# Substitutions in a minibinder against a RelE/ParE family toxin

The target is a type II toxin-antitoxin system RelE/ParE family toxin from a Chloroflexota bacterium.

Target sequence: MPEVVYYETARGHEPVAVYVERLGRSGDKRDVAAILDLIVELEDRGSALRMPDARIIDRNARIFELRPRSHRIAYAEHGGCYVLLHAWRKQSQHLDRRALATAQRRLADWRDRHGEER

Starting binder sequence: MKAEEYFRIFIELIFKMSKNQREKFLEYVGEKFGDSEKVKEVFEKGSEAEVLRYVLKLFKKVEKKYKDNPEKALEIIKEVAVEAMRIEREQ

Structure prediction before any mutation:
């Protein structure tokens, strides 16, 4: 089933990987472990992953979010992979519209630069 | 100590390691688990996040392989964590 990959910009920058690394350097090892656990669970279970661990946040674009502790990670399927688009800290119980907009922009960028299916 | 505690120790260690120390650690893991091609791919990407994800998956595979003998799984995980400690202390 789908492999999990980090979104990367045309220059090779990986925002979600950088987010995890910042947490690790700041000593937030419990948060890092929780994030990585859910990333691995996504690889293992794919679409079987449900609340409280994952939910859909954009039905039209088919964007979902992982929910490890106070962190959120937007992801979407492309080319047989789950692409990890954006990571942020939850600030309220309402959907973070700026975080969603970032994920939407990055997904469009990813699809523009990567081939269709395969 | 539990597997999750060893992984948290590894999180702390990986950010103290140089690139050469990460390479040495990944070579050790590749030899120990017969995983040299995957290890090379992980090292070429170069990020701590990739190494951490790889090691977490490795610990989970060990736990799954020895689900009926969790003490053996923990022994193997401890061996990996101890070697990471040794490598991090080297100059």
């Amino acid at each position: 089933m789908p492999e999990v990959v980090y979104y990367e910009t045309a220059r090779g920058h990986e925002p979600v990987a950088v987010y995890v690394e910042r947490l690790g350097r700041s000593g937030d090892k419990r948060d890092v472990a929780a994030i990585l656990d859910l990333i691995v669970e996504l690889e293992d279970r794919g679409s079987a992953l449900r609340m409280p661990d994952a939910r859909i946040i954009d039905r039209n674009a088919r964007i979902f979010e992982l929910r490890p502790r106070s962190h959120r990670i937007a992801y979407a399927e492309h080319g047989g992979c789950y692409v990890l688009l954006h990571a942020w800290r939850k600030q309220s119980q309402h959907l973070d519209r700026r975080a969603l907009a970032t994920a939407q922009r990055r997904l469009a960028d990813w699809r523009d630069r990567h081939g269709e299916e395969r | 100590m539990k597997a999750e505690e060893y992984f948290r120790i590894f999180i702390e260690l990986i950010f103290k390691m140089s690139k050469n120390q990460r390479e040495k650690f990944l070579e050790y893991v590749g030899e120990k688990f017969g995983d040299s091609e995957k290890v090379k791919e992980v090292f070429e990407k170069g990020s701590e996040a990739e190494v951490l994800r790889y090691v977490l998956k490795l610990f989970k595979k060990v736990e799954k392989k020895y689900k009926d003998n969790p003490e053996k799984a923990l022994e193997i995980i401890k061996e990996v964590a101890v070697e990471a400690m040794r490598i991090e202390r080297e100059q």

Every structure and outcome here reflects how a predictive model sees the interface, and none comes from an experiment.

## R53->V and K57->R

Problem: The starting binder is the first template. How does it respond to R53->V and K57->R, both in helix 4?

Solution: The mutant ranks far worse. Valine rests against target Y6 but cannot make R53's hydrogen bond to the backbone of target V4. R57 takes over that bond, keeps the salt bridge to target E43 and adds one to E3, while leaving V40. In helix 1, binder F7 and R8 lose their packing on target A33 and R30, respectively. New polar contacts evidently need not mean a better interface, and neither substitution is kept.

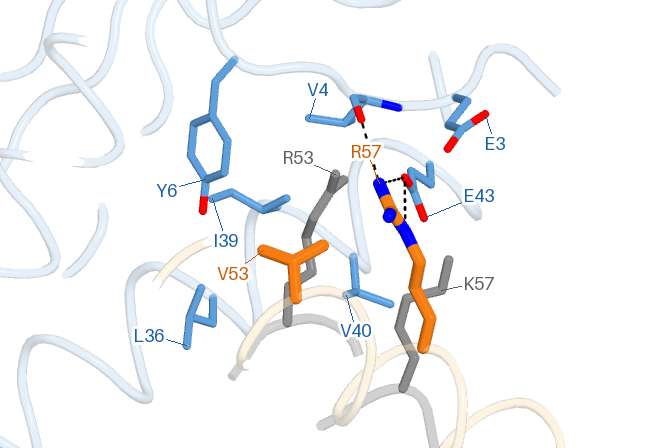
R53->V and K57->R near target E3, V4, Y6 and E43, with old side chains gray, new ones orange and target residues blue. Here and below, any dashes link polar atoms that lie close in one sampled model; the text goes by what most predictions agree on, which may be fewer bonds.

## A49->V and R53->H

Problem: What do A49->V and R53->H do in helix 4?

Solution: This pair is predicted to bind better. A49 touches target A17 and E21, whereas the larger valine also reaches Y6 and V20, though backbone hydrogen bonding to E21 is lost. H53 trades arginine's backbone bond for hydrogen bonds to target Y6 and E43, and lies against V4, Y6 and I39. Fuller coverage of this largely nonpolar patch probably helps, but the credit cannot be divided. Both substitutions enter the template.

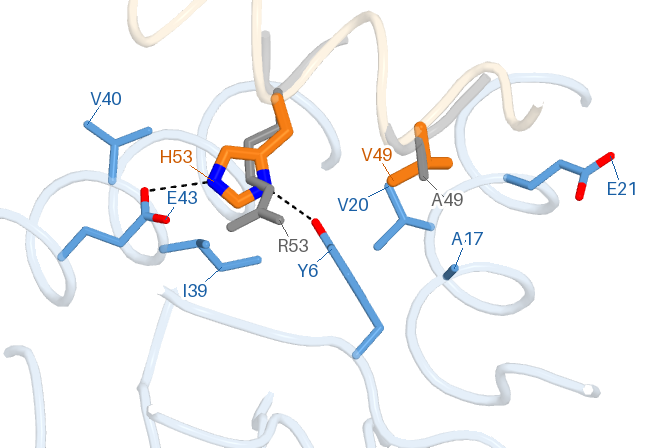
A49->V and R53->H among target Y6, A17, V20, E21, I39 and E43.

## F15->I and H53->Q

Problem: How does the template fare with F15->I in helix 1 and H53->Q in helix 4?

Solution: The calculation strongly disfavors it. Isoleucine keeps F15's contacts with target G24 and R25 but misses E21. Glutamine still hydrogen-bonds to target Y6, yet lacks histidine's packing and its bond to E43. Each substitution removes a flat ring, and either loss could be responsible. The template stands.

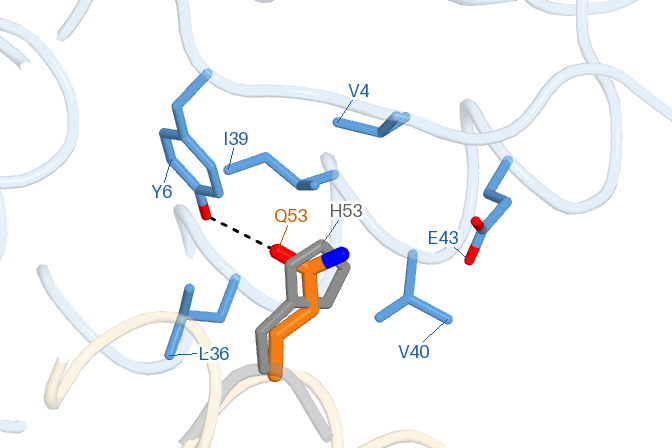
H53->Q with target V4, Y6, I39 and E43.

## F7->A and I11->E

Problem: What follows from F7->A and I11->E, both in helix 1?

Solution: By the model, this mutant is far less likely to bind. F7 covers target A33 and L36, while alanine makes no lasting contact. I11 lies against target K29, V32 and A33; glutamate retains only A33 and brings a negative charge near D37. Lost hydrophobic packing and charge repulsion plausibly outweigh the new salt bridges from binder R8 to target D37 and binder K60 to target E41. The pair is dropped.

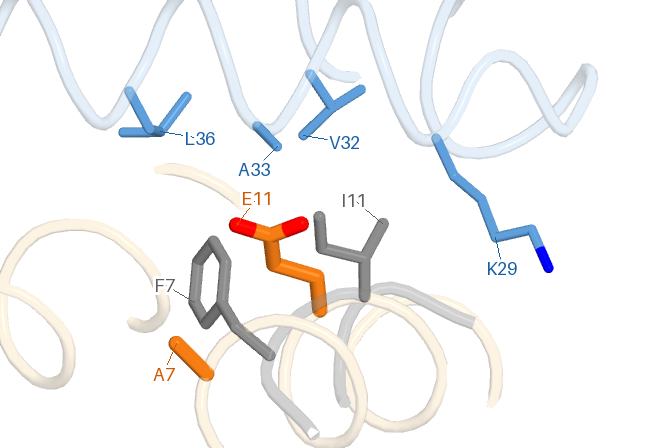
F7->A and I11->E facing target K29, V32, A33 and L36.

## K57->R

Problem: What does K57->R in helix 4 do by itself?

Solution: The ranking is essentially unchanged, so K57 stays. Arginine, like lysine, lies along target V40 and E43 and forms a salt bridge with the latter. This points to R53->V as the likelier cause of the first mutant's fall, although the template has since changed.

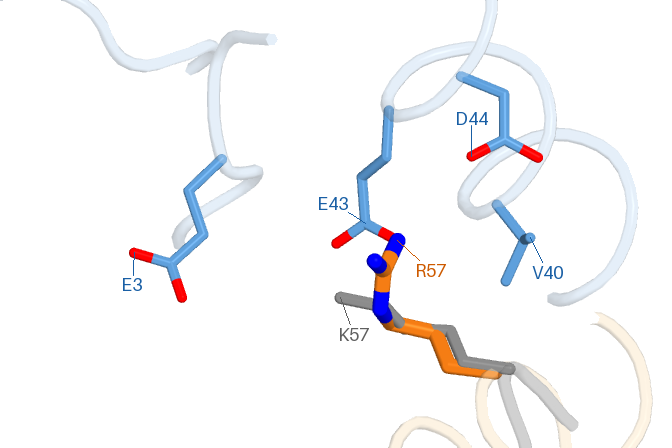
K57->R beside target E3, V40, E43 and D44.

## K57->I

Problem: How does a nonpolar side chain, K57->I, fare at the same site?

Solution: It is level with the template by the score and is not adopted. Isoleucine keeps the contact with target V40 but gives up the salt bridge to E43, and binder H53 loses touch with target I39. The salt bridge appears dispensable.

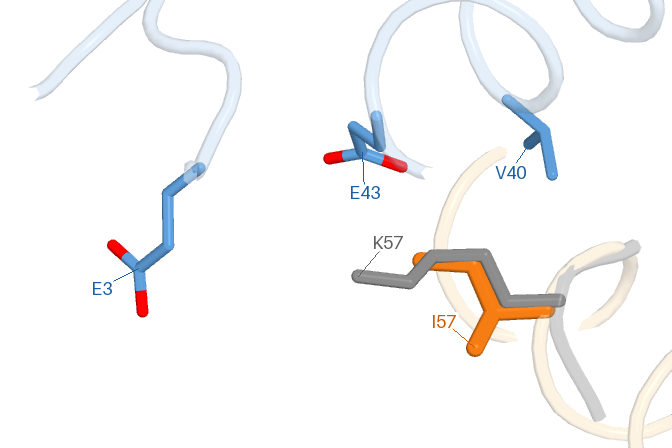
K57->I beside target E3, V40 and E43.

## E50->H

Problem: What is the effect of E50->H, early in helix 4?

Solution: The mutant is superior by the score. E50 leans on target Y6 but sits close to another acid, target E14. Histidine preserves the Y6 contact and hydrogen-bonds to E14. Turning a repulsion into a compatible polar pairing is the likely benefit, and H50 joins the template.

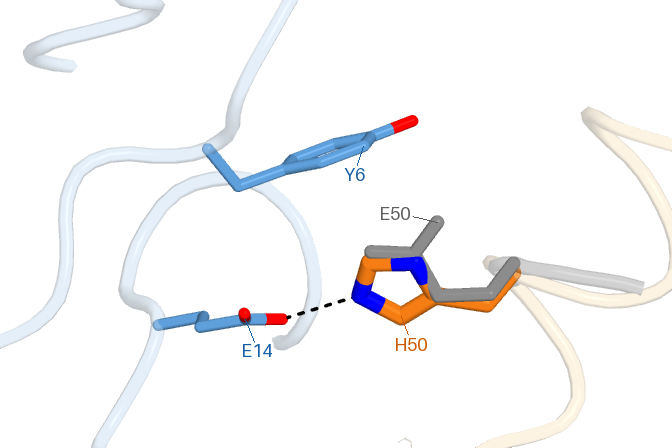
E50->H with target Y6 and E14.

## F33->V and E88->P

Problem: What happens with F33->V in helix 2 and E88->P in helix 5?

Solution: The pair ranks worse and is discarded. Neither position has a stable contact with the target before or after, so the contacts offer no explanation. A smaller hydrophobic side chain or a proline within a helix might unsettle the binder's own fold.

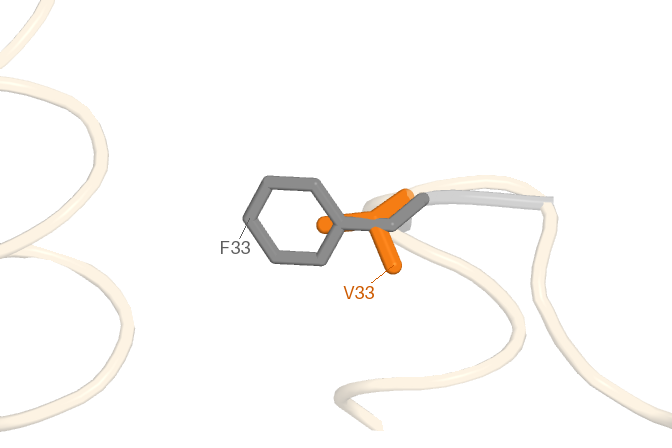
F33->V, with no target residue near enough to draw.

## F7->I and F15->L

Problem: How do the aliphatic replacements F7->I and F15->L perform in helix 1?

Solution: Predicted binding is much worse. I7 only grazes target A33 and no longer reaches L36. L15 stays against target G24 and makes a backbone hydrogen bond to R25, but loses the ring's packing against E21 and R25. The salt bridge from binder E12 to target K29 also disappears. Hydrophobicity alone seems insufficient at one or both sites, and the template keeps its phenylalanines.

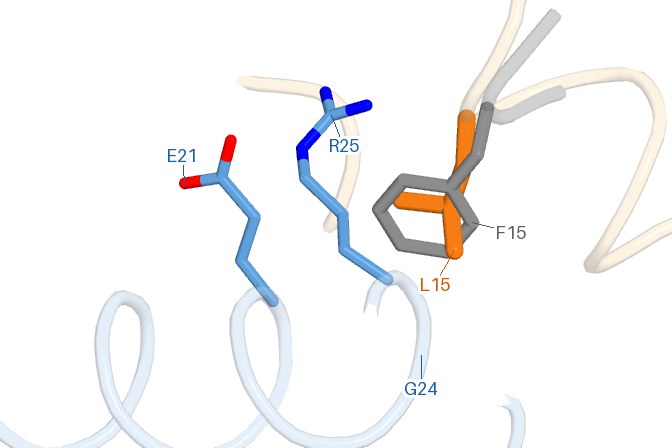
F15->L against target E21, G24 and R25.

## L56->A

Problem: What comes of shortening a helix 4 side chain with L56->A?

Solution: The calculation has no clear preference, and L56 remains. Leucine sits against target L36, D37 and V40, whereas alanine just brushes L36 and V40. A residue can apparently look well packed and still contribute little to the ranking.

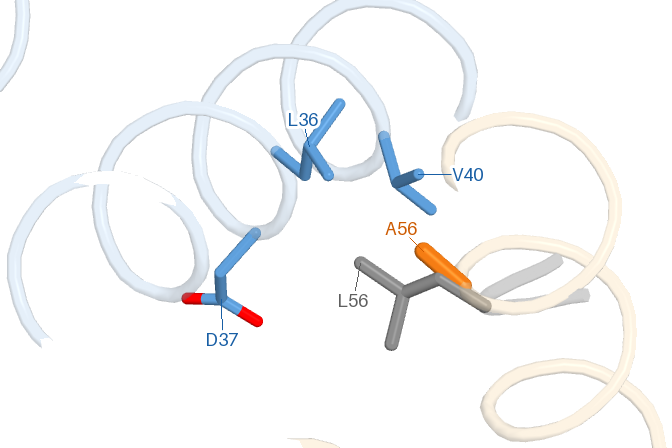
L56->A opposite target L36, D37 and V40.

## R8->L and K57->Q

Problem: R8->L in helix 1 and K57->Q in helix 4 each remove a positive charge. How does the mutant compare?

Solution: It ranks about the same. Leucine settles against target K29 and R30, which R8 only skims in this template. Glutamine replaces the salt bridge to target E43 with a hydrogen bond and loses lysine's packing. Neither substitution is carried forward.

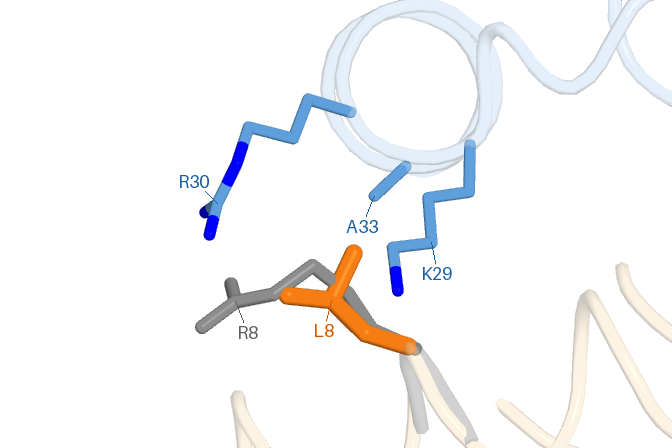
R8->L near target K29, R30 and A33.

## L56->A and K57->Q

Problem: What if the neighboring substitutions L56->A and K57->Q come together?

Solution: The mutant is predicted to bind about as well as the template, which is retained. A56 has only faint contact with target L36 and V40, while Q57 touches and hydrogen-bonds to E43. Binder H53 now meets target L36, and binder K60 switches its salt bridge from target D37 to E41 and touches D44. These adjustments may offset the lost packing.

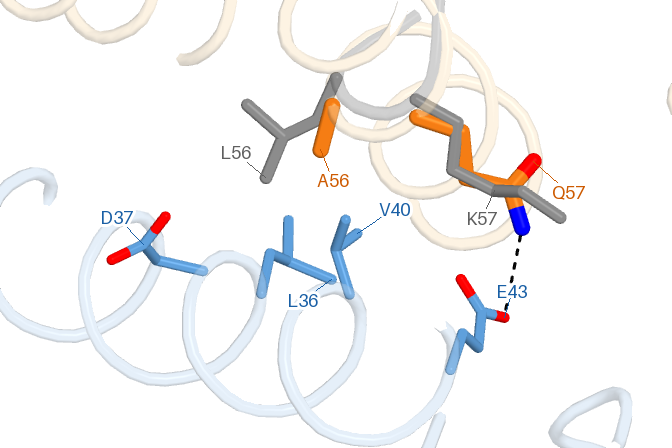
L56->A and K57->Q with target L36, D37, V40 and E43.

## K57->Q

Problem: How does K57->Q fare alone?

Solution: It is neither superior nor inferior by the score, and is left out. A hydrogen bond to target E43 replaces lysine's salt bridge and its packing along V40 and E43. As with isoleucine, the position seems not to need a positive charge.

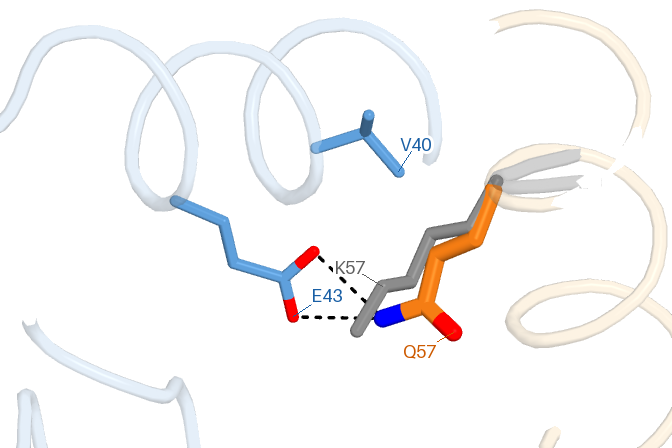
K57->Q next to target V40 and E43.

## E48->P

Problem: What does E48->P do at the start of helix 4?

Solution: The model finds binding about equally likely, so the template is unchanged. Proline rests against target E21, where glutamate places a like charge. Proline is often tolerated in a helix's first turn, which may apply here, but removing this repulsion brings no evident gain.

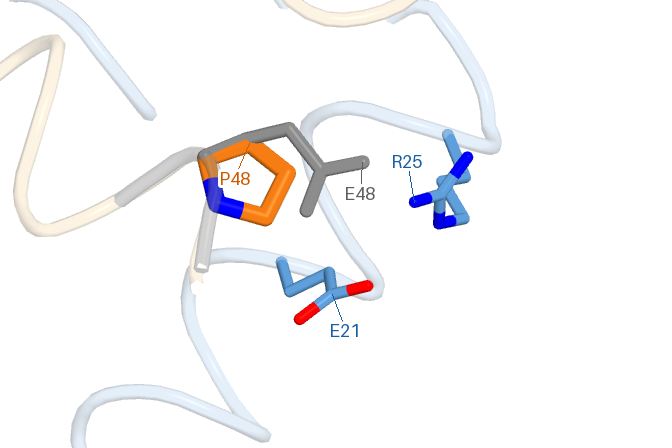
E48->P near target E21 and R25.

## E48->P and K57->Q

Problem: What results from combining E48->P and K57->Q in helix 4?

Solution: The combination ranks alongside the template and is not kept. P48 again swaps repulsion for contact at target E21, and Q57 hydrogen-bonds to target E43 in place of the salt bridge. Each behaves as it does alone, with no sign of cooperation.

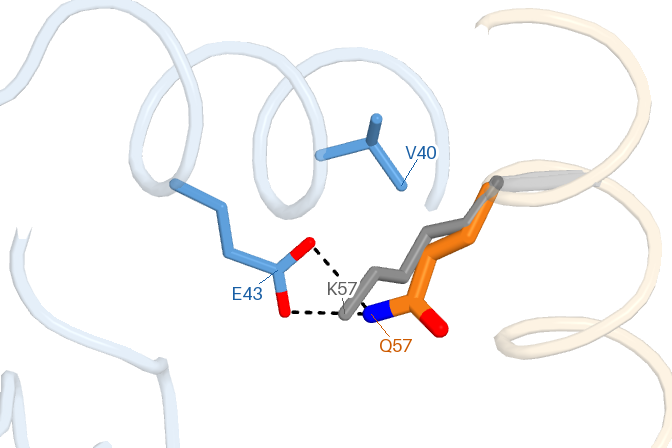
K57->Q in the double mutant, with target V40 and E43.

## R8->E and E48->D

Problem: How do R8->E in helix 1 and E48->D in helix 4 affect the design?

Solution: Predicted binding hardly moves. Despite its reversed charge, binder position 8 still only skims target K29, R30 and A33. D48 forms a salt bridge with target R25 but remains near the acidic E21. Binder F15 gains a backbone hydrogen bond to target R25, and binder H50 gains packing against target E14. Both substituted sites seem permissive, and the template stays.

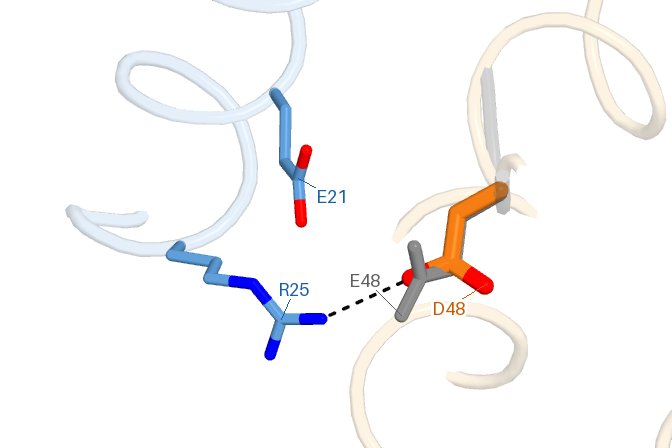
E48->D near target E21 and R25.

## H53->A

Problem: What is the consequence of H53->A in helix 4?

Solution: This substitution is disfavored by the calculation. Histidine lies against target V4 and Y6 and hydrogen-bonds to Y6 and E43; alanine manages only a glancing contact with L36. Binder K57 also loses its packing against target E43. The single change shows that H53 matters to the prediction, probably through both its shape and its polar atoms, and it is retained.

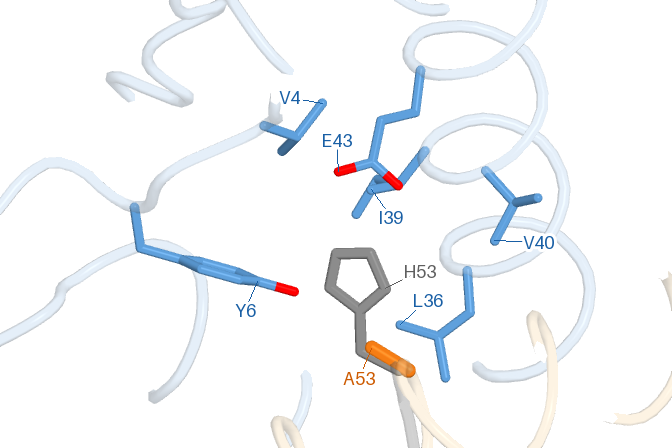
H53->A among target V4, Y6, L36 and E43.

## N69->K

Problem: What does N69->K, an added positive charge in a binder loop, do?

Solution: The mutant ties with the template, roughly, by the score. Neither asparagine nor lysine engages the target consistently, so the charge presumably finds no partner there. N69 stays.

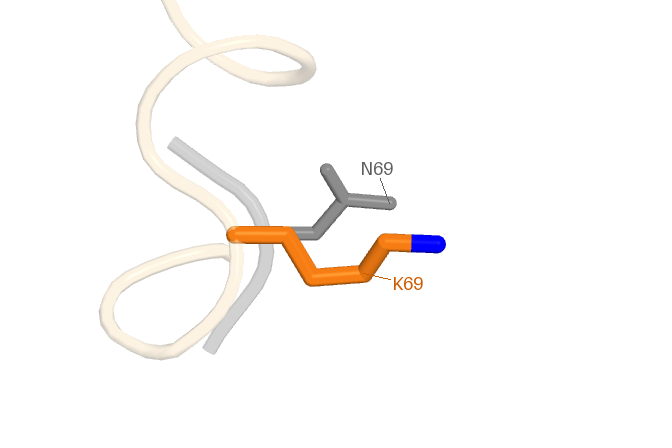
N69->K, with no target residue close enough to show.

## Y28->M

Problem: How does Y28->M in helix 2 compare with the template?

Solution: It ranks much the same and is not adopted. Neither side chain holds a contact with the target, which fits a position outside the interface.

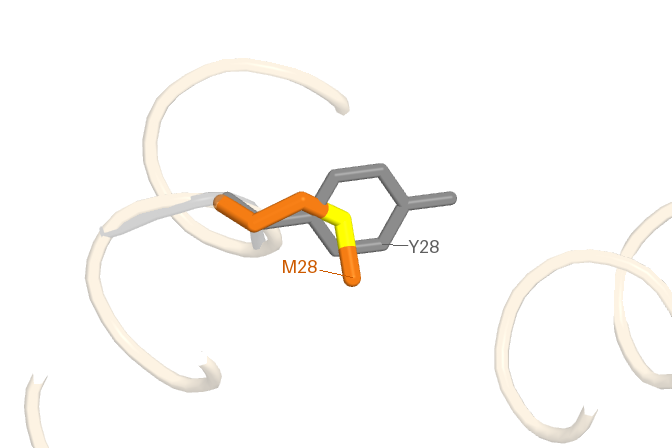
Y28->M, with no target residue within drawing range.

## The final design

The best design overall carries A49->V, E50->H and R53->H, and ranks better than the start. Its interface is predicted with confidence.

Final binder sequence: MKAEEYFRIFIELIFKMSKNQREKFLEYVGEKFGDSEKVKEVFEKGSEVHVLHYVLKLFKKVEKKYKDNPEKALEIIKEVAVEAMRIEREQ

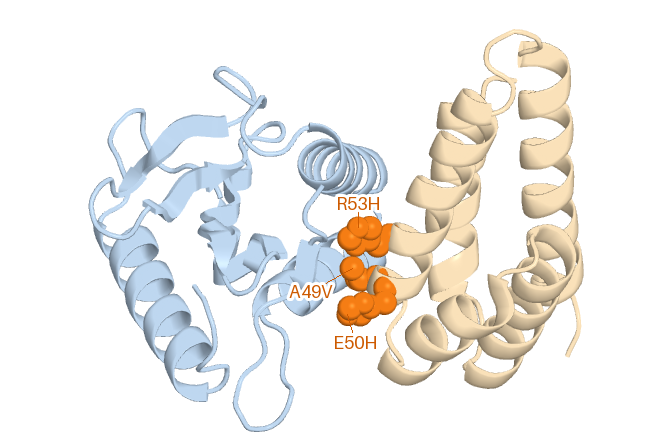
The whole final complex, with the target pale blue, the binder pale orange and side chains that differ from the start as orange spheres.

## What this target wants from a binder

In helix 4, the predictions favor a cluster around target Y6. Binder position 49 suits a compact hydrophobic residue such as valine, which also reaches target A17 and V20, although it is only tested together with H53. Position 50 does better with histidine, a hydrogen-bond partner for target E14, than with glutamate. Position 53 favors histidine, whose ring packs against target V4 and Y6 while bonding to Y6 and E43. Alanine there is disfavored, as are the pairs that include valine or glutamine.

In helix 1, the predictions favor keeping large hydrophobic side chains: F7 against target A33 and L36, I11 against target K29, V32 and A33, and F15 across target E21, G24 and R25. Every mutant that alters these ranks far worse, though always with two substitutions, so their separate shares are unknown. Shrinking them, or placing an acid near target D37, is best avoided.

Binder positions 8, 48, 56 and 57 accept the replacements tried without a predicted gain, and extra salt bridges are no reliable route to a better ranking. The final model also pairs binder E12 with target K29, binder K45 with target E8 and E14, binder L52 with target L36, and binder K60 with target D37, but no substitution tests these directly. Away from the interface, the calculation tolerates Y28->M and N69->K but disfavors F33->V with E88->P, which suggests preserving the helices that hold the binding face in place.